User: A lone phenylalanine sits in the last helix of my target, an antitoxin from Actinomycetota. How does this 63-residue minibinder meet it?

Target: MTVIPLADAKARLSAVVDEVRDTHDRVVITRNGRPEVVMLAVSDLEALEETLDLLSTPGALEQIRQAEADIDAGKGIDADQLRREFAARLEREQQ

Starting binder: MSKLGLIALIYKDLREIQKEGELTAEKLLEAHKKIEEKYPEFEKGGINADEAFQIALKVVKNQ

This is the structural model for those sequences.
Amino acid sequence: MTVIPLADAKARLSAVVDEVRDTHDRVVITRNGRPEVVMLAVSDLEALEETLDLLSTPGALEQIRQAEADIDAGKGIDADQLRREFAARLEREQQ
Amino acid sequence: MSKLGLIALIYKDLREIQKEGELTAEKLLEAHKKIEEKYPEFEKGGINADEAFQIALKVVKNQ
């Protein structure tokens, strides 16, 4: 997290926007030494909001933890296996 | 972006598809292929997108 005074943000706004978007680092803007606002990438805000919605879904956290445990135990599949499974399923659905 | 954040975004995408109809294999394949285009920042975080997709799909199916 980067902290800059308002004057610096004014002087370099386009560069600050690019840096926040590209690095996903947050920028806190101060006024008279006090933190007042934060800049963050829109995609990071969306991810935060969707994370809150997911965690508010009954049973979702437990299901996530179980799925992670299954993958750690070697029950996960790689990208090629996933694509093959969907392609085979697609052929069955088109029959 | 965190792993949980990517899982949540994919979950939302799958739920939106489900609202419009069934989660067909064609739609799942399309959704999986588009992760890199829609959420490219996961690569910088070292997040396994295939894992995130599998987790999100399991959660959608159990809802």

Advisor: That residue, target F86, touches binder L28 and L29 from helix 2, and F53 and L57 from helix 4. Binder helix 4 also runs past target I64, A67 and I71, while helix 1 lies against target E50, T51 and L54. All structures and effects on binding here are computed predictions, not measurements.

User: Call the best binder so far the parent. What does a step with I7M, L28V and E41I do?

Advisor: The predicted effect is negative. Binder M7 still meets target I64, but the shorter V28 no longer reaches target F86, and I41 gives up contact with target H24 and a hydrogen bond to S43. Either position could contribute.

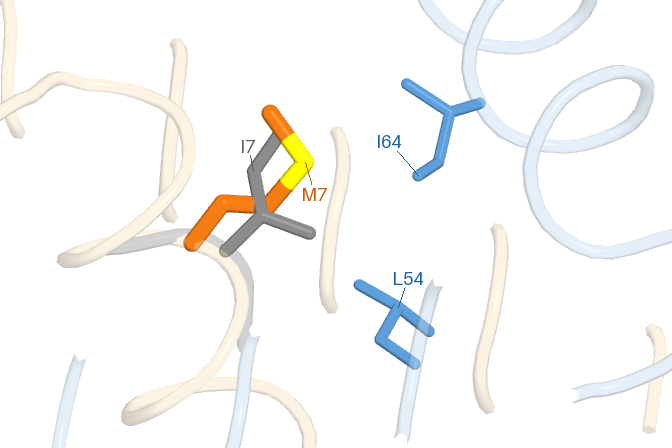
I7M beside target L54 and I64, with the old side chain gray, the new one orange and target residues blue. Throughout, dashed lines are the polar contacts of just the one model drawn; a bond that most other predictions lack is treated as absent in the text.

User: What about K12D, T24N and L28I?

Advisor: This variant scores below the parent. In helix 1, D12 puts a negative charge beside target E50, which may repel it. Binder I28 loses target F86, suggesting that leucine's shape matters as well as its hydrophobicity.

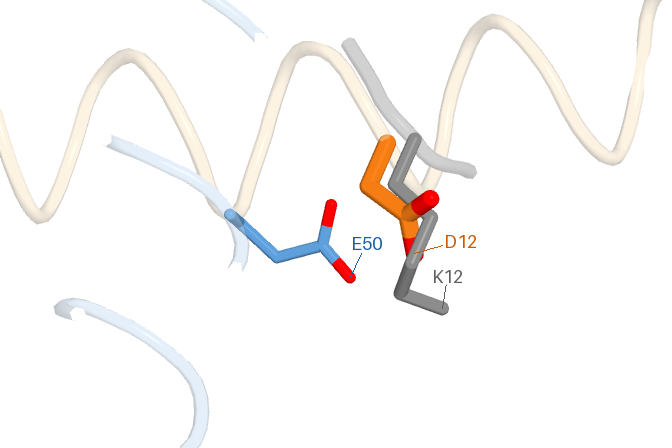
K12D next to target E50.

User: And K12M, L23F and Q63V?

Advisor: They are predicted to diminish binding. Binder M12 stays against target E50, but loop residue 23 loses its backbone hydrogen bond to target R89. At the binder's tail, valine trades a hydrogen bond to target Q63 for contact with G59, perhaps a poor exchange.

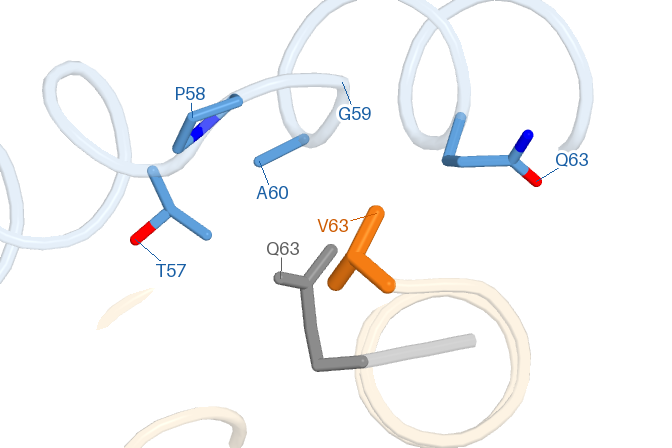
Q63V near target P58, G59 and Q63.

User: How do I7M, H32Y and V59I fare?

Advisor: The design is predicted to bind more weakly. Binder M7 and Y32 keep their target partners, I64 and L82, while I59 shifts from target A60 toward I64. These similar contacts offer no clear cause.

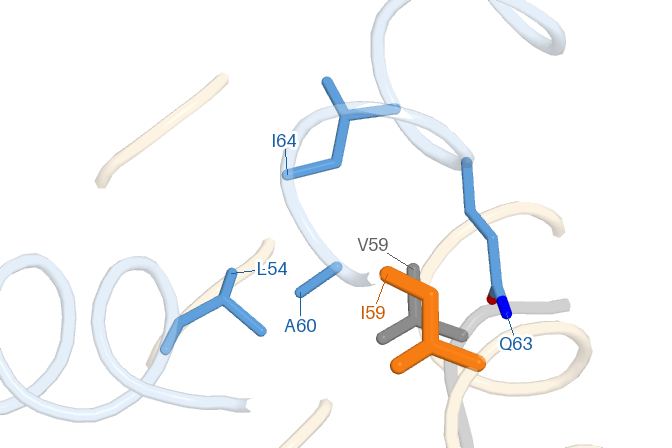
V59I among target A60, Q63 and I64.

User: What happens with E36R, F42Y and K58F?

Advisor: They are predicted to boost binding, and all three carry forward. In helix 4, F58 gives up lysine's salt bridge to target D70 and lies along target Q63, Q66 and A67. A broad ring plausibly suits that helical surface. Binder R36 has no steady partner and Y42 only grazes target A47, though this step cannot apportion credit.

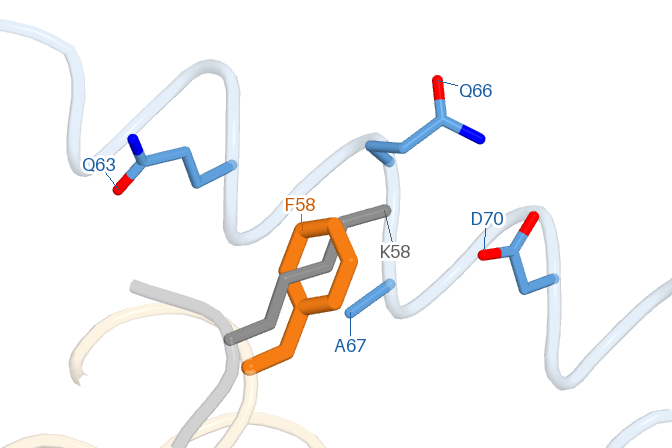
K58F with target Q63, Q66, A67 and D70.

User: On that parent, what do T24V, L28E and H32E do?

Advisor: Their predicted effect is negative. Binder E28 and E32 form salt bridges with target R89 and R83, but abandon target F86, A79 and L82. Charge pairing seems not to repay the lost nonpolar contact on helix 2.

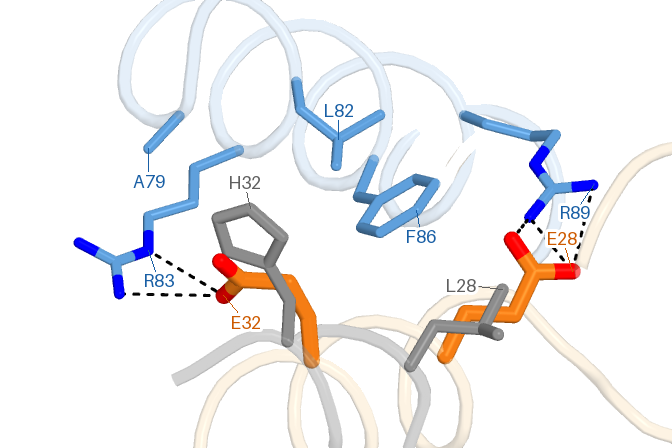
H32E and L28E near target L82, R83, F86 and R89.

User: And K3R, A8L and L57A?

Advisor: The variant scores far below the parent, and cannot be placed reliably on the target. In the parent, A8 nestles among target E50, T51 and L54, where leucine may not fit, and L57 meets target F86, which alanine may not reach.

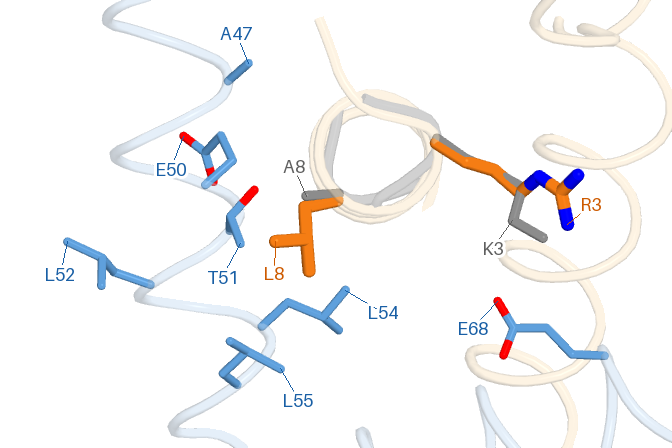
A8L and K3R overlaid on the parent's pose, near target E50, T51, L54 and E68.

User: What about Y11F, L29A and D50A?

Advisor: These are predicted to diminish binding sharply, again leaving the binder's position uncertain. They remove Y11's hydroxyl, trim L29 where it met target R83 and F86, and shorten D50 beside target A79. Any of these might be responsible.

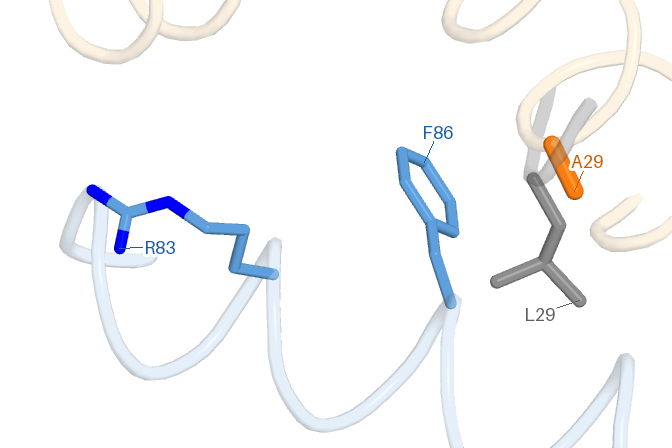
L29A with target R83 and F86.

User: How about M1L, A25G and K61E?

Advisor: This design scores above the parent and replaces it. Binder K61 sat near the like-charged target R89; E61 forms a salt bridge with it, a plausible gain. G25 sheds alanine's side-chain contacts but keeps its backbone hydrogen bond to target E93, and binder H32 now reaches target F86. Binder L1 stays against target H24.

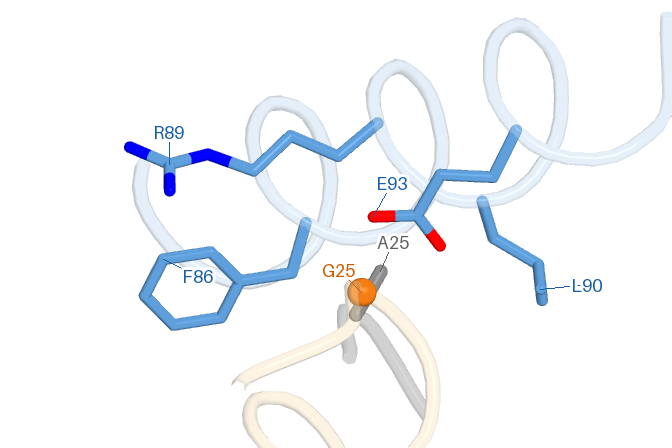
A25G near target F86, R89, L90 and E93.

User: What comes of K33E, E41D and D50S?

Advisor: Predicted binding weakens, despite a new salt bridge from binder E33 to target R83. The shorter D41 loses target H24, and S50 loses both contact with target D78 and a hydrogen bond to the backbone of A79. Those losses may outweigh the gain.

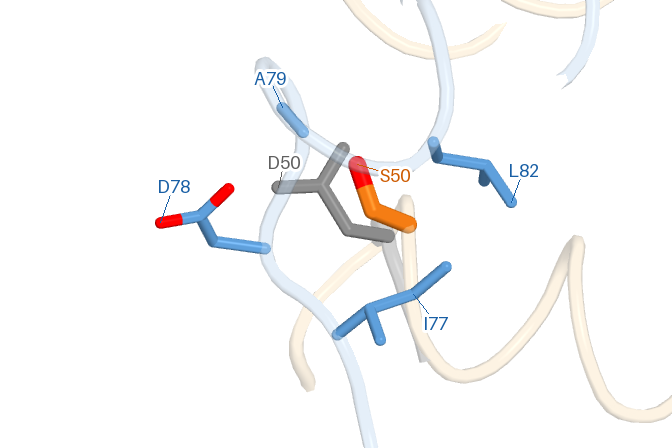
D50S beside target I77, D78, A79 and L82.

User: And K3Q, Q18K and L29M?

Advisor: The predicted effect is strongly negative. Binder Q3 and K18 make no steady contact, while M29 keeps target F86 but loses R83. Branched leucine may fit better than flexible methionine, though the contacts hardly explain so large a drop.

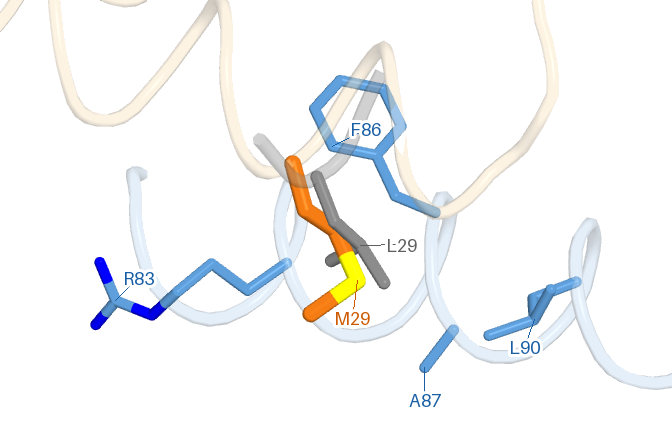
L29M among target R83, F86, A87 and L90.

User: What do L9F, D50R and Q54I do?

Advisor: The variant is predicted to bind much more weakly. Binder F9 keeps leucine's partners, but R50 only brushes target A79, and I54 loses target I71. Aspartate can accept a hydrogen bond from a backbone amide and arginine's side chain cannot, which may matter here.

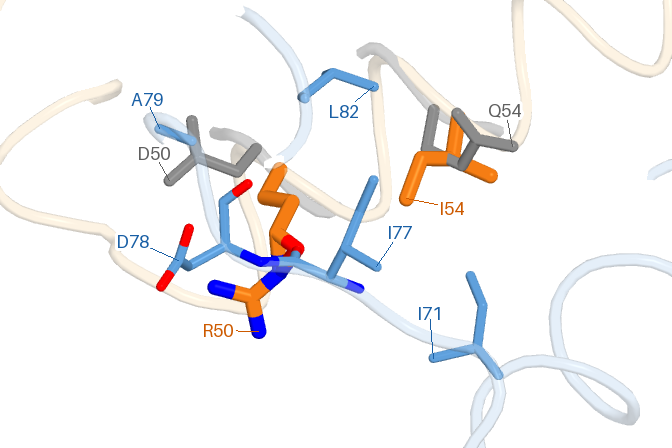
Q54I and D50R with target I71, I77, A79 and L82.

User: Suppose helix 1 takes I7L, L9Q and Y11N?

Advisor: That scores far below the parent. Binder L7 and N11 still touch target I64 and L54, but Q9 keeps only target A47, losing E46 and E50. Making this helix face more polar probably weakens its packing.

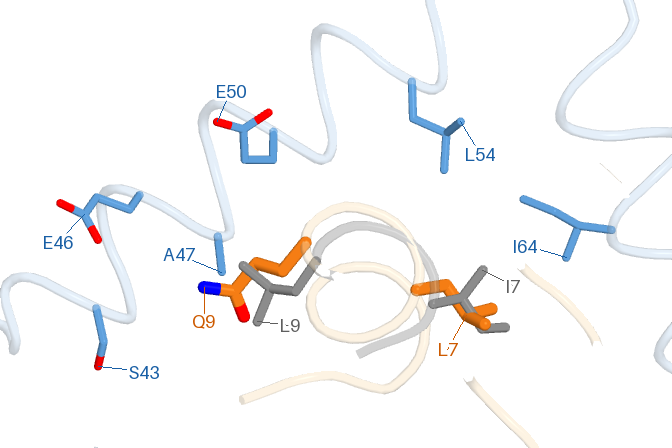
L9Q and I7L near target E46, A47, E50 and I64.

User: What about L4I, R36K and F53I?

Advisor: The predicted effect is positive, so this becomes the parent. Binder I4 keeps target T51 but loses L55, I53 keeps target L82 but loses F86, and K36 still only skims target A79. Binder N48 gains a hydrogen bond to the backbone of target I77. The binder may settle differently, but the changed residues' own contacts do not explain the gain.

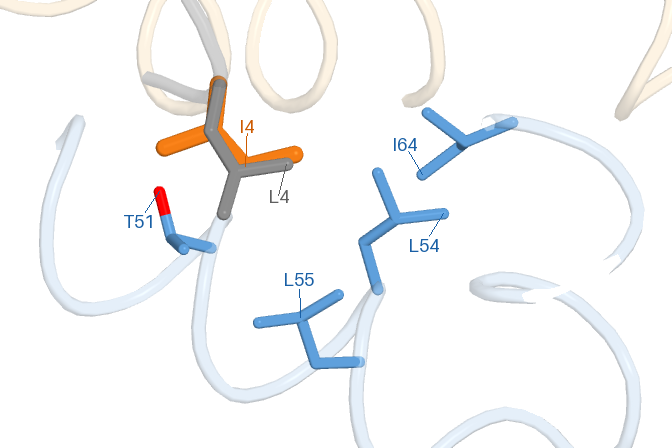
L4I beside target T51, L54 and L55.

User: And K12R, L57I and N62Q?

Advisor: Predicted binding is essentially unchanged, so the parent stays. Binder R12 adds salt bridges to target E46 and E50, I57 holds target F86, and Q62 loses a backbone hydrogen bond to target Q63. The effects may cancel or each be small.

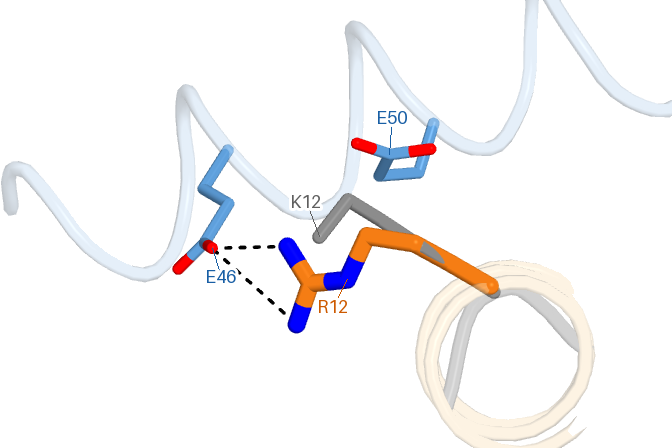
K12R with target E46 and E50.

User: How do L1N, Y11I and H32D fare?

Advisor: They are predicted to diminish binding greatly. Binder H32 lay among target A79, L82, R83 and F86; aspartate offers only a salt bridge to R83, echoing the earlier glutamate. Binder N1 also loses target H24, while I11 retains target L54.

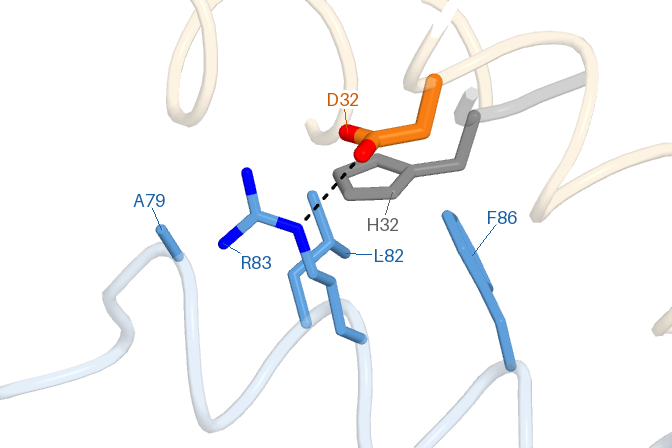
H32D among target A79, L82, R83 and F86.

User: What about K3I, I4L and H32R?

Advisor: This variant scores far below the parent. Binder I3 has no steady partner and L4 stays on target T51. R32 keeps target L82 and F86 but brings a positive charge close to target R83, so repulsion is a reasonable suspect.

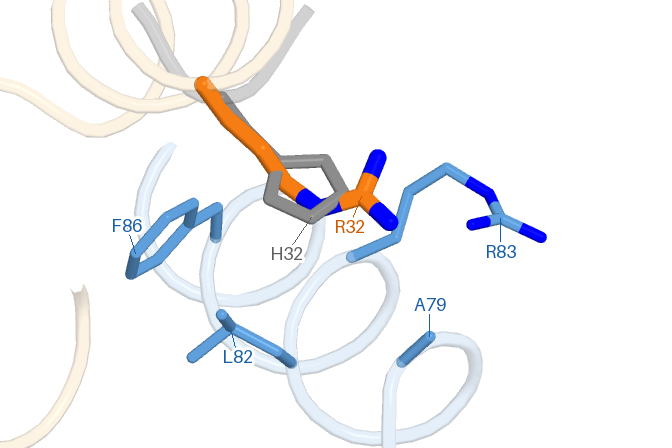
H32R among target A79, L82, R83 and F86.

User: And T24M, L29F and L57H?

Advisor: Much weaker binding is predicted. The bulkier F29 leaves target R83 for L82 and R89, H57 loses target F86, and binder G25 loses its hydrogen bond to target E93. The fit around target F86 appears disturbed.

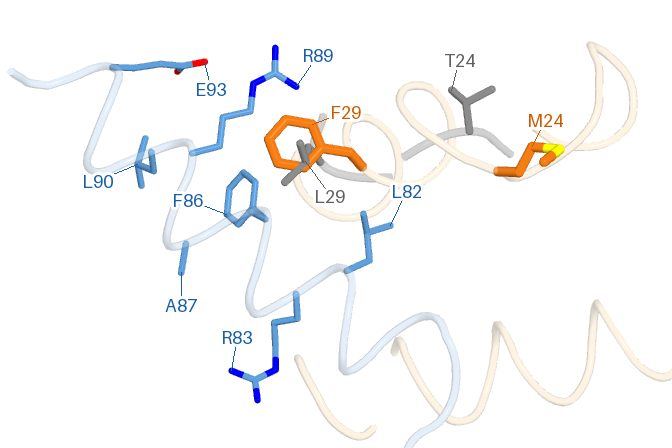
L29F and T24M near target L82, F86, R89 and E93.

User: What do L1M, Y11W and Q54L do?

Advisor: They score about level with the parent and are not kept. Binder W11 spreads from target L54 onto D53 and T57 without evident benefit, and M1 keeps target H24. Binder L54 meets target I71, I77 and L82 as glutamine did, suggesting that position need not be polar.

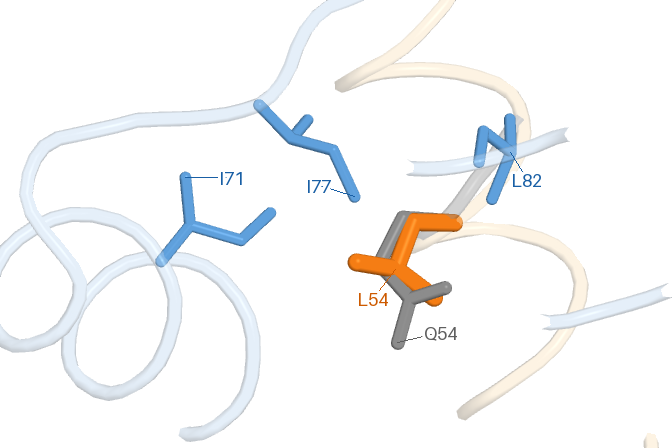
Q54L with target I71, I77 and L82.

User: Which design is best overall?

Advisor: The current parent, which scores far above the start. It carries M1L, L4I, A25G, E36K (by way of arginine), F42Y, F53I, K58F and K61E.

Final binder: LSKIGLIALIYKDLREIQKEGELTGEKLLEAHKKIKEKYPEYEKGGINADEAIQIALFVVENQ

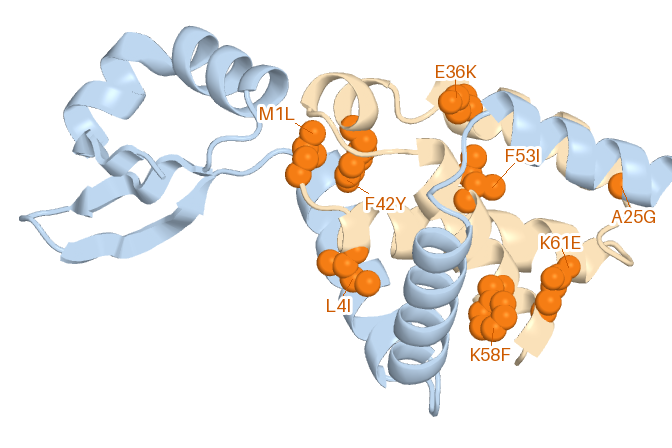
The final complex, with the target pale blue, the binder pale orange and side chains that differ from the start as orange spheres.

User: So what does this target want from a binder?

Advisor: Every step bundles changes, so single-position preferences are inferences. Around target L82 and F86, the predictions favor binder leucines at 28 and 29, histidine at 32, and aliphatic side chains at 53 and 57. Along helix 4, they favor aspartate at 50 for the backbone of target A79, nonpolar I55, F58 and V59 against the target helix bearing I64 and A67, and glutamate at 61 opposite target R89. On helix 1, they favor a small residue at 8, leucine at 9, and tyrosine or tryptophan at 11.

They disfavor charge at binder 28 or 32, reshaping L29, replacing D50, and adding polar amides at 9 and 11. New salt bridges appear to be a poor trade wherever they cost the nonpolar contact around target F86.